Q: An arginine on a helix of the target, a bacterial methylated-DNA--[protein]-cysteine S-methyltransferase, meets both helices of a 94-residue minibinder. These are the sequences.

Target: MAYQARFPAPFAVLGIMTDGTALAALDFLPPGTPVLEPQDAISSQVCTQLQAYLADPLFSFDLPLALHGTVFQSRVWQALRQIPSGSTQSYGDLAKQLHSAPRAVGQACGANPIPVIIPCHRVLARDGLGGFMNSTGGDPLAIKRWLLQHEHRQPA

Starting binder: SIRERIRRRLIRQIRRVRAEISRLINRLGQLDRAIVRLRDIEEAAARGESGSGITREEARRIRERLERQADRVEARANVLHVLKARLKAQLAAA

Folding the sequences together gives this model.
């Protein structure tokens, strides 16, 4: 089985892939994809924390991640993790911080293997939302918009 | 089983596509840094500041060539992102 869980979120079905000890990927799956209860301890932790995030946009994820990328990609992904819920940065600002350029930063953001948890949705273009993850289903910009709207709400 | 073999093939394809995207992103970063350096040389020359060892026109010509290369690299990366998404959809259905 490719996924150890398939989690129903308001904006998509989320495919959770673990390597047995850490979270390796989170994919946006097509509409109608059947739910799958967590099959291992890591996927159970991921689903629990996703529920907490859906209930409280200020929830901070604390999960072991198995990230595989170039040094540059890793620098981008670590910088994304420092953007707090409710805040955003531009691709230009992030590129300046990393001594790079917006084009390369944007591509690294698009290559993020664990969206939502690594918050690439918090990076915007100067003139709008910009791009968002190449998802396997749904409207990627609608997902980005949902996440940003969720994070600008006060907890109930 | 046949389903397991299909899933393993898709996983291998996704891994290959991810690796190529990573190589392209690294190349794009190299091109972007070189483009910035050349733009700085052009701006310094425009202010009458010399010291780079190439003329403003030479720097501009090189920068424009590198920008065309960066555009091609970015376009290829965008195509591969679409392919990766398609492969992941196939994997979810398998």
């Amino acid at each position: 089985m490719a996924y150890q869980a398939r989690f129903p979120a308001p904006f998509a079905v989320l495919g959770i892939m673990t390597d047995g000890t850490a979270l390796a990927a989170l994919d946006f799956l097509p509409p109608g994809t059947p739910v799958l209860e967590p099959q291992d301890a890591i996927s159970s932790q991921v689903c629990t924390q996703l529920q907490a995030y859906l209930a409280d946009p200020l929830f901070s994820f604390d999960l072991p991640l198995a990230l595989h990328g170039t040094v540059f990609q890793s620098r981008v992904w670590q910088a994304l993790r420092q953007i707090p819920s409710g805040s955003t940065q531009s691709y230009g600002d992030l590129a300046k911080q990393l001594h790079s350029a917006p084009r390369a930063v944007g591509q690294a953001c698009g290559a993020n293997p664990i969206p939502v948890i690594i918050p690439c949705h918090r990076v915007l273009a100067r003139d709008g939302l910009g791009g968002f993850m190449n998802s396997t289903g749904g409207d990627p910009l609608a997902i980005k918009r949902w996440l940003l709207q969720h994070e600008h709400r006060q907890p109930a | 089983s046949i389903r397991e073999r299909i899933r393993r093939r898709l996983i291998r394809q996704i891994r290959r596509v991810r690796a190529e995207i990573s190589r392209l992103i690294n190349r794009l970063g190299q091109l972007d840094r070189a483009i910035v350096r050349l733009r700085d040389i052009e701006e310094a020359a425009a202010r009458g500041e010399s010291g780079s060892g190439i003329t403003r026109e030479e720097a501009r010509r090189i920068r424009e060539r590198l920008e065309r290369q960066a555009d091609r690299v970015e376009a290829r990366a965008n195509v591969l992102h679409v392919l990766k998404a398609r492969l992941k959809a196939q994997l979810a259905a398998a």

How are mutations of this binder judged?

A: Every structure and outcome here is computed, and none is measured in an experiment. Each candidate is compared with the reference, the best design so far, and its mutations carry forward only if it ranks higher.

Q: Is the candidate with S to N at position 22 and H to N at position 81 predicted to bind more strongly than the start?

A: No, it is equivalent. N22 keeps the hydrogen bond to target Q73, and N81 keeps those to target Q107 and N134. Packing is gained on target Q73 but lost on G110 and A111.

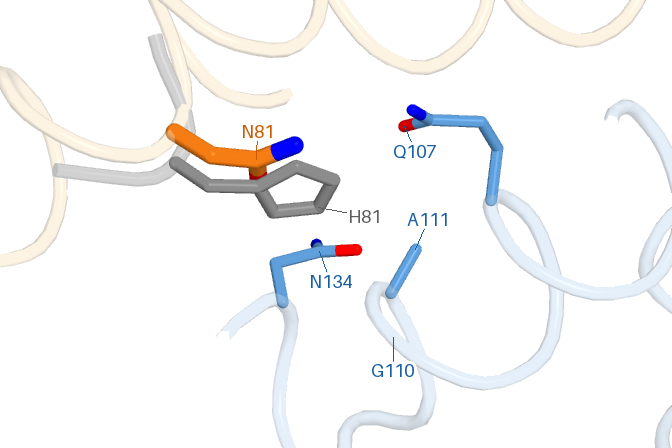
H to N at position 81 near target Q107 and N134, with the old side chain gray, the new one orange and target residues blue. Only one of the repeated predictions is pictured each time, with dashes for its possible hydrogen bonds; only those that persist from model to model count as bonds in the text.

Q: Would R to D at position 33 count as affinity maturation?

A: Yes, predicted affinity rises, and D33 joins the reference. The arginine only grazes target H99, and the aspartate has no steady contact. Less positive charge near this part of the target may be what helps.

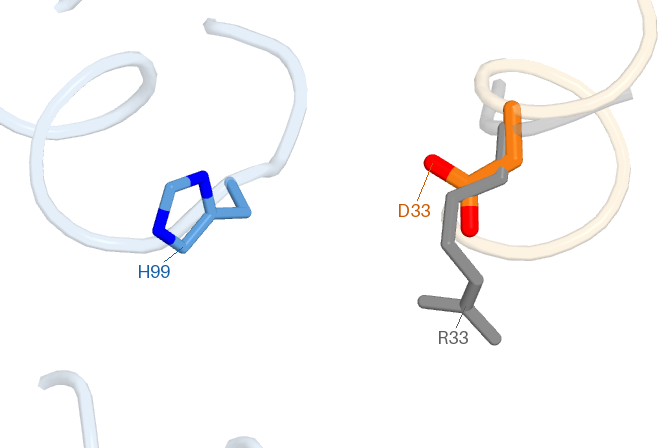
R to D at position 33 near target H99.

Q: What's the verdict on A to R at position 75 with A to L at position 77?

A: Indifferent: no real change in predicted binding. L77 rests against target Q107, but the binder's H81 loses its packing on target A111, and position 75 stays without a steady contact.

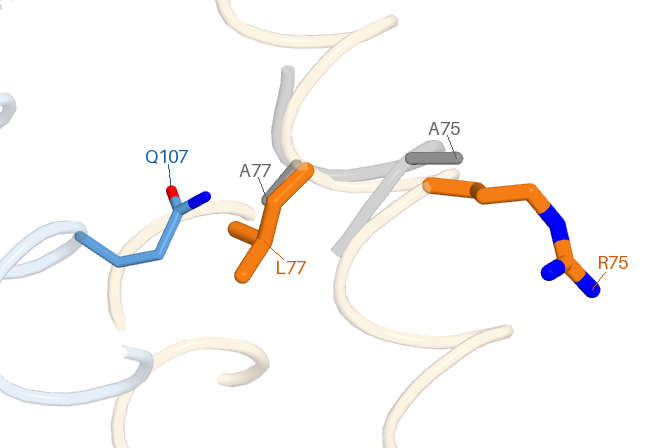
A to L at position 77 and A to R at position 75, with target Q107.

Q: Is the binder worse after S to N at position 22 and A to T at position 89?

A: Yes, it is predicted to bind worse. N22 still hydrogen-bonds to target Q73, while T89 loses alanine's packing on target T136. That loss may be responsible, though neither mutation is tested alone.

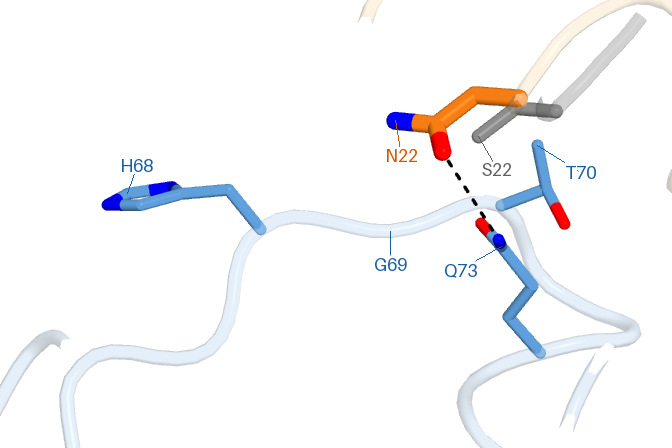
S to N at position 22 near target T70 and Q73.

Q: Should we expect improvement from D to P at position 32?

A: No, expect a decline. Proline packs against target S100 and A101 but gives up the salt bridge to target R103. It also lacks a backbone amide hydrogen, so it may disturb the binder's first helix.

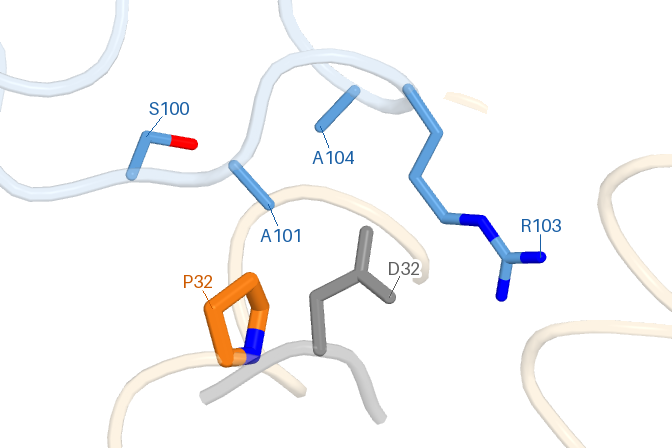
D to P at position 32 near target S100, A101 and R103.

Q: Does I to V at position 25 sacrifice binding strength?

A: Yes, predicted strength falls sharply. I25 nestles against target F72, Q107 and A108, and with valine the binder cannot be placed reliably. Being one carbon smaller, valine may underfill that patch.

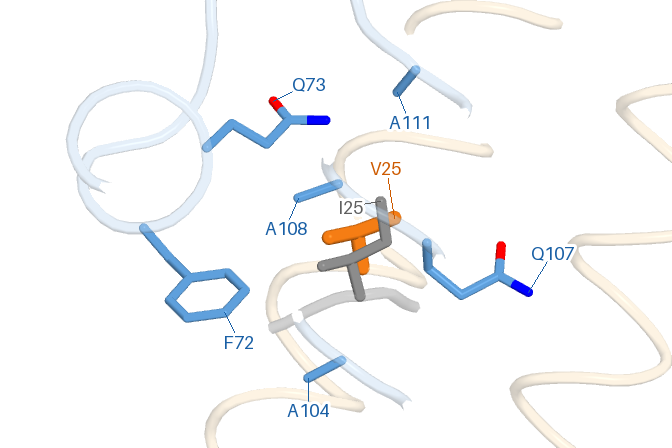
I to V at position 25 near target F72, Q107 and A108.

Q: Is the candidate with I to Y at position 25 and A to P at position 89 a stronger binder than the reference?

A: No, it is predicted to be far weaker, with no trustworthy bound arrangement. Tyrosine may be too bulky for isoleucine's place, and proline may distort the second helix where alanine meets target T136.

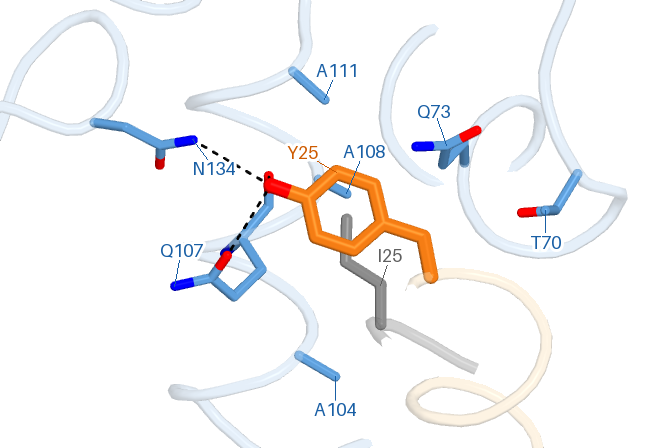
I to Y at position 25 near target Q73, Q107 and A108.

Q: Would A to D at position 70 mature affinity?

A: No, it severely erodes predicted affinity and leaves the binder's placement uncertain. Alanine only brushes target R103. An acid near an arginine might look attractive, so the contacts do not explain this result.

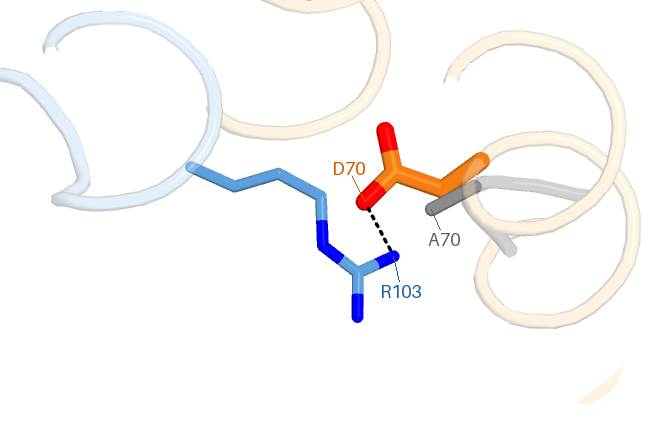
A to D at position 70 near target R103.

Q: What's the binding verdict on A to T at position 85?

A: Indifferent, as modelled. T85 loses alanine's packing on target S135, while the binder's N78 gains a hydrogen bond to target N134, perhaps an even trade.

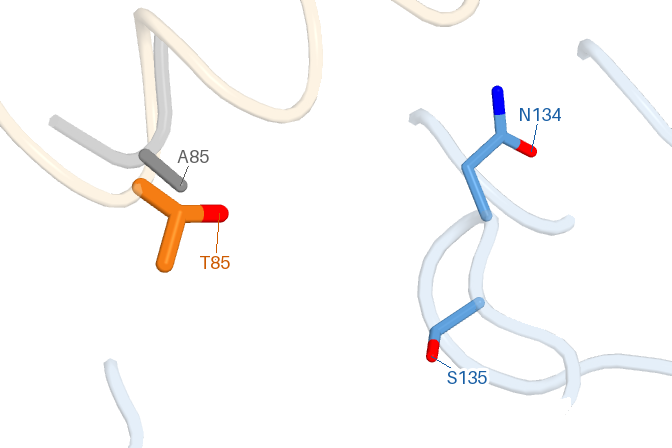
A to T at position 85 near target N134 and S135.

Q: Does the binder fare worse than the reference after S to H at position 22 and A to L at position 89?

A: Yes, it is predicted to bind far worse, and no dependable complex emerges. Larger side chains may not fit where serine bonds to target Q73 or alanine meets target T136, but the effects cannot be separated.

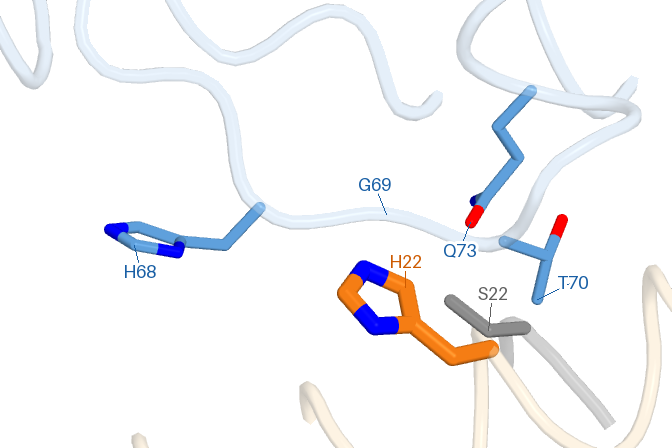
S to H at position 22 near target T70 and Q73.

Q: With A to L at position 77 and H to N at position 81, should we expect the binder to improve?

A: Yes, improvement is expected, and both enter the reference. L77 lies against target Q107, which alanine scarcely reaches. N81 keeps the hydrogen bond to that glutamine while shedding histidine's packing on target G110, A111 and N134. Each mutation also appears in a neutral pair, so the benefit may depend on their combination or the surrounding sequence.

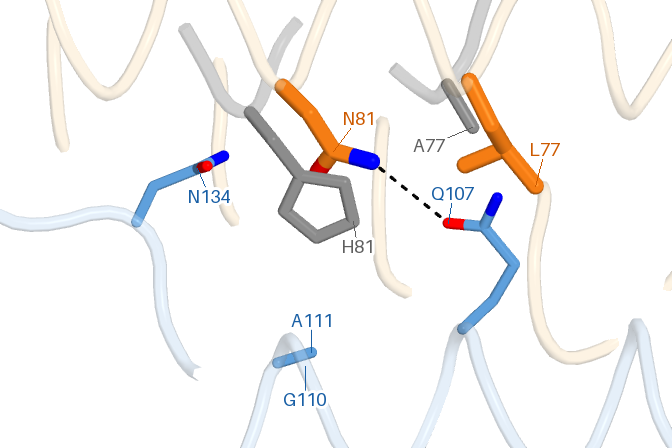
H to N at position 81 and A to L at position 77, with target Q107 and N134.

Q: Do S to D at position 22 and R to T at position 37 sacrifice strength?

A: No, predicted strength improves greatly, and both are kept. D22 adds packing to the hydrogen bond with target Q73, and the binder's N26 gains hydrogen bonds to target T70 and the backbone of F72. T37 only skims target H99, though removing another positive charge may contribute.

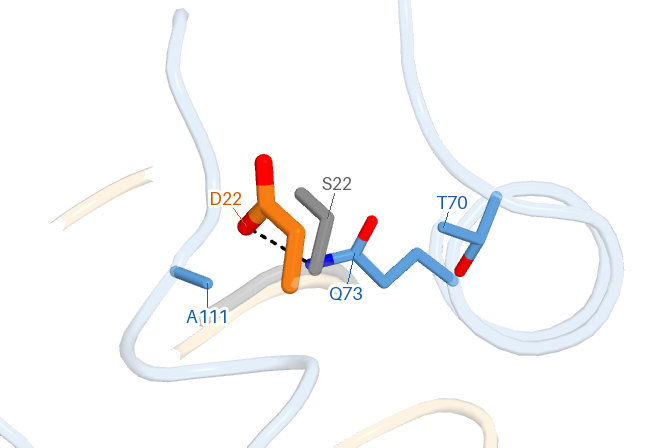
S to D at position 22 near target T70 and Q73.

Q: Is binding stronger with D to N at position 22 and D to R at position 33?

A: No, it is predicted to be far weaker. In this reference D33 hydrogen-bonds to target H99; arginine merely packs there and sits near the like charge of target R75, probably a repulsion. N22 holds on to target Q73, but the binder's N26 loses its hydrogen bonds, and its E67 loses a salt bridge to target R103.

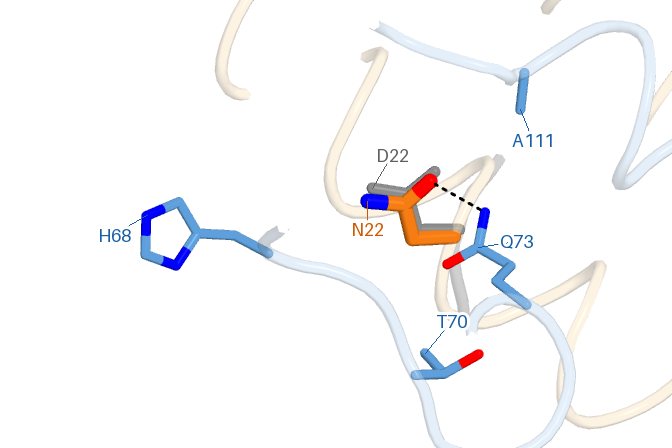
D to N at position 22 near target T70 and Q73.

Q: Would A to V at position 70 with D to Y at position 71 be affinity-maturing?

A: No, computed affinity drops steeply. V70 packs against target R103, but Y71 forfeits the salt bridge to it and finds no steady partner. The binder's N78 also loses its hydrogen bond to target Q107. The added packing apparently cannot replace these polar contacts.

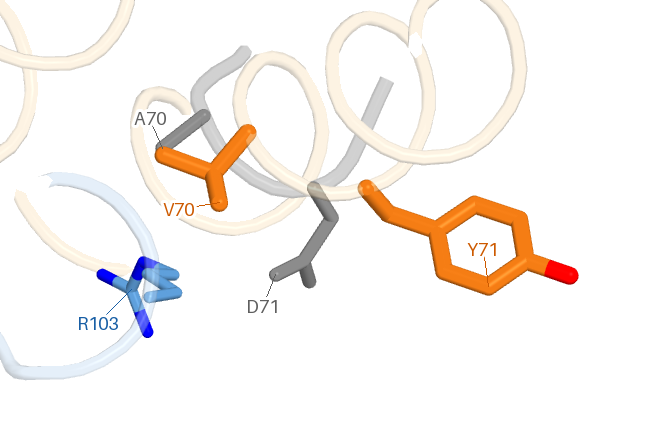
A to V at position 70 and D to Y at position 71, with target R103.

Q: What's the verdict on D to S at position 22 with V to I at position 36?

A: Unfavorable: weaker predicted binding. I36 touches target H99 and S100 as valine does, while S22 keeps the hydrogen bond to target Q73 but loses the packing. The links from binder N26 to target T70 and from binder E67 to target R103 also go. Position 22 seems the likelier cause.

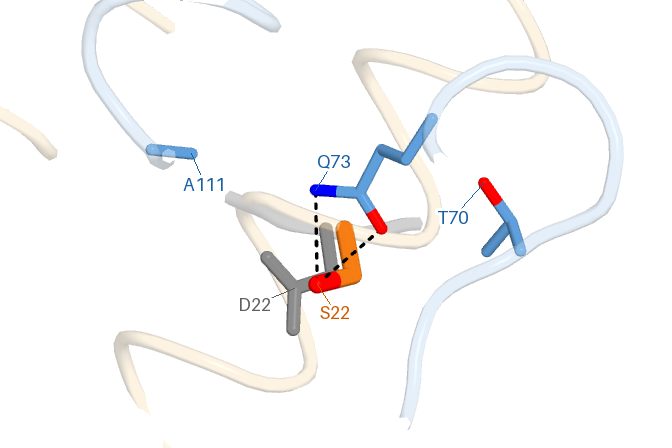
D to S at position 22 near target T70 and Q73.

Q: Is this a worse binder after I to V at position 25 and N to R at position 81?

A: Yes, far worse in the prediction. V25 still reaches target F72, Q107 and A108, but R81 loses the hydrogen bond to Q107. Valine alone is damaging in an earlier candidate, so arginine's share is unclear.

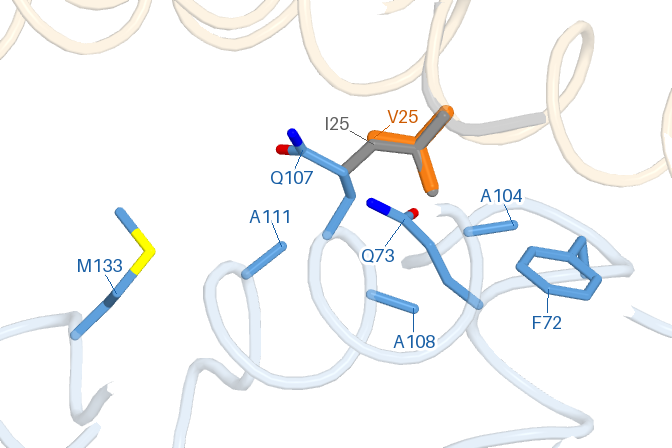
I to V at position 25 near target F72, Q107 and A108.

Q: If we introduce E to D at position 74 and A to L at position 92, should the binder improve?

A: Yes, a gain is expected, and this becomes the reference. The shorter acid trades packing on target R103 for a hydrogen bond to target Q107. L92 makes a hydrophobic contact with target L29, where alanine has no steady partner. Either or both could account for the gain.

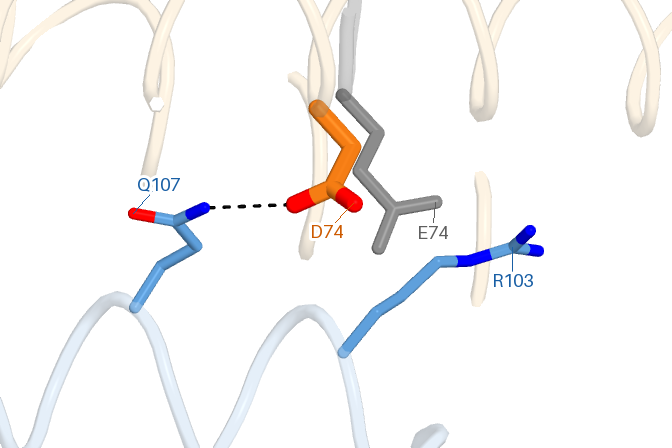
E to D at position 74 near target R103 and Q107.

Q: Does G to L at position 29 cost binding strength?

A: Yes, much of the predicted strength is lost. The leucine reaches target F72, but the binder's D22 and I25 lose packing on target Q73, and I25 also on target A108. The added bulk probably props the first helix away from the surface.

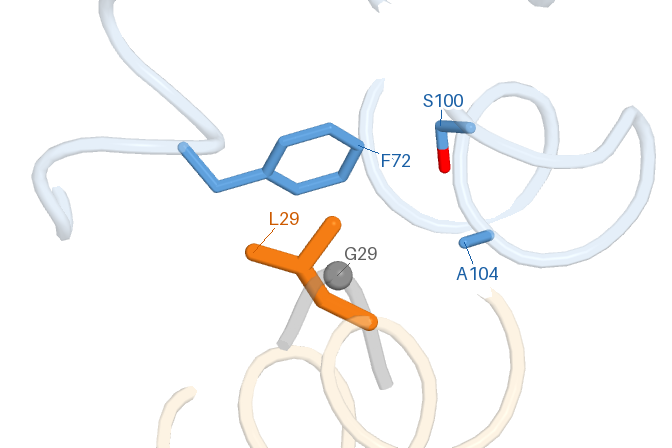
G to L at position 29 near target F72, S100 and A104.

Q: Which design ranks highest overall?

A: The one carrying D22, D33, T37, D74, L77, N81 and L92. It is predicted to bind far better than the start, with a confidently modelled interface.

Its sequence: SIRERIRRRLIRQIRRVRAEIDRLINRLGQLDDAIVTLRDIEEAAARGESGSGITREEARRIRERLERQADRVDARLNVLNVLKARLKAQLLAA

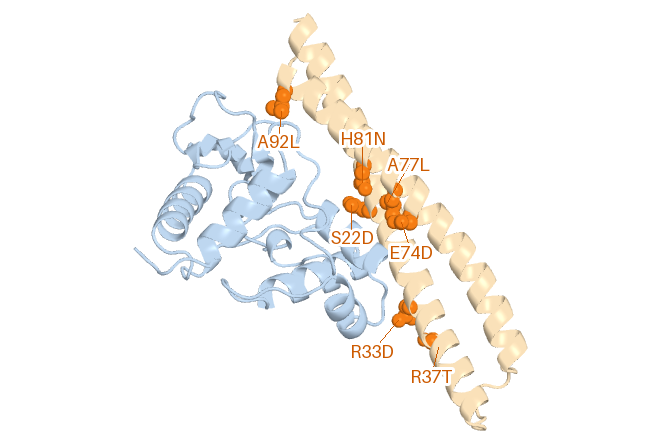
The whole final complex, with the target pale blue, the binder pale orange and side chains that differ from the start as orange spheres.

Q: What does this target want from a binder?

A: On the binder's first helix, the predictions favor isoleucine at 25 against target F72, Q107 and A108, with glycine at 29 leaving room for a close approach. They favor aspartate at 22 by target Q73 and at 33 by target H99, and acids at 32, 67 and 71 around target R103.

On the second helix, the favored design surrounds target Q107 with compact hydrogen-bonding side chains at 74, 78 and 81 and a leucine at 77. Its K88 pairs with target D27, and its L92 meets target L29. Of the retained mutations, only D33 shows a benefit alone; the rest are supported in pairs.

The predictions disfavor valine at 25, leucine at 29, proline at 32, arginine at 33 and aspartate at 70. Paired mutations also caution against histidine at 22, tyrosine at 25 or 71, arginine at 81 and replacing the small alanine at 89.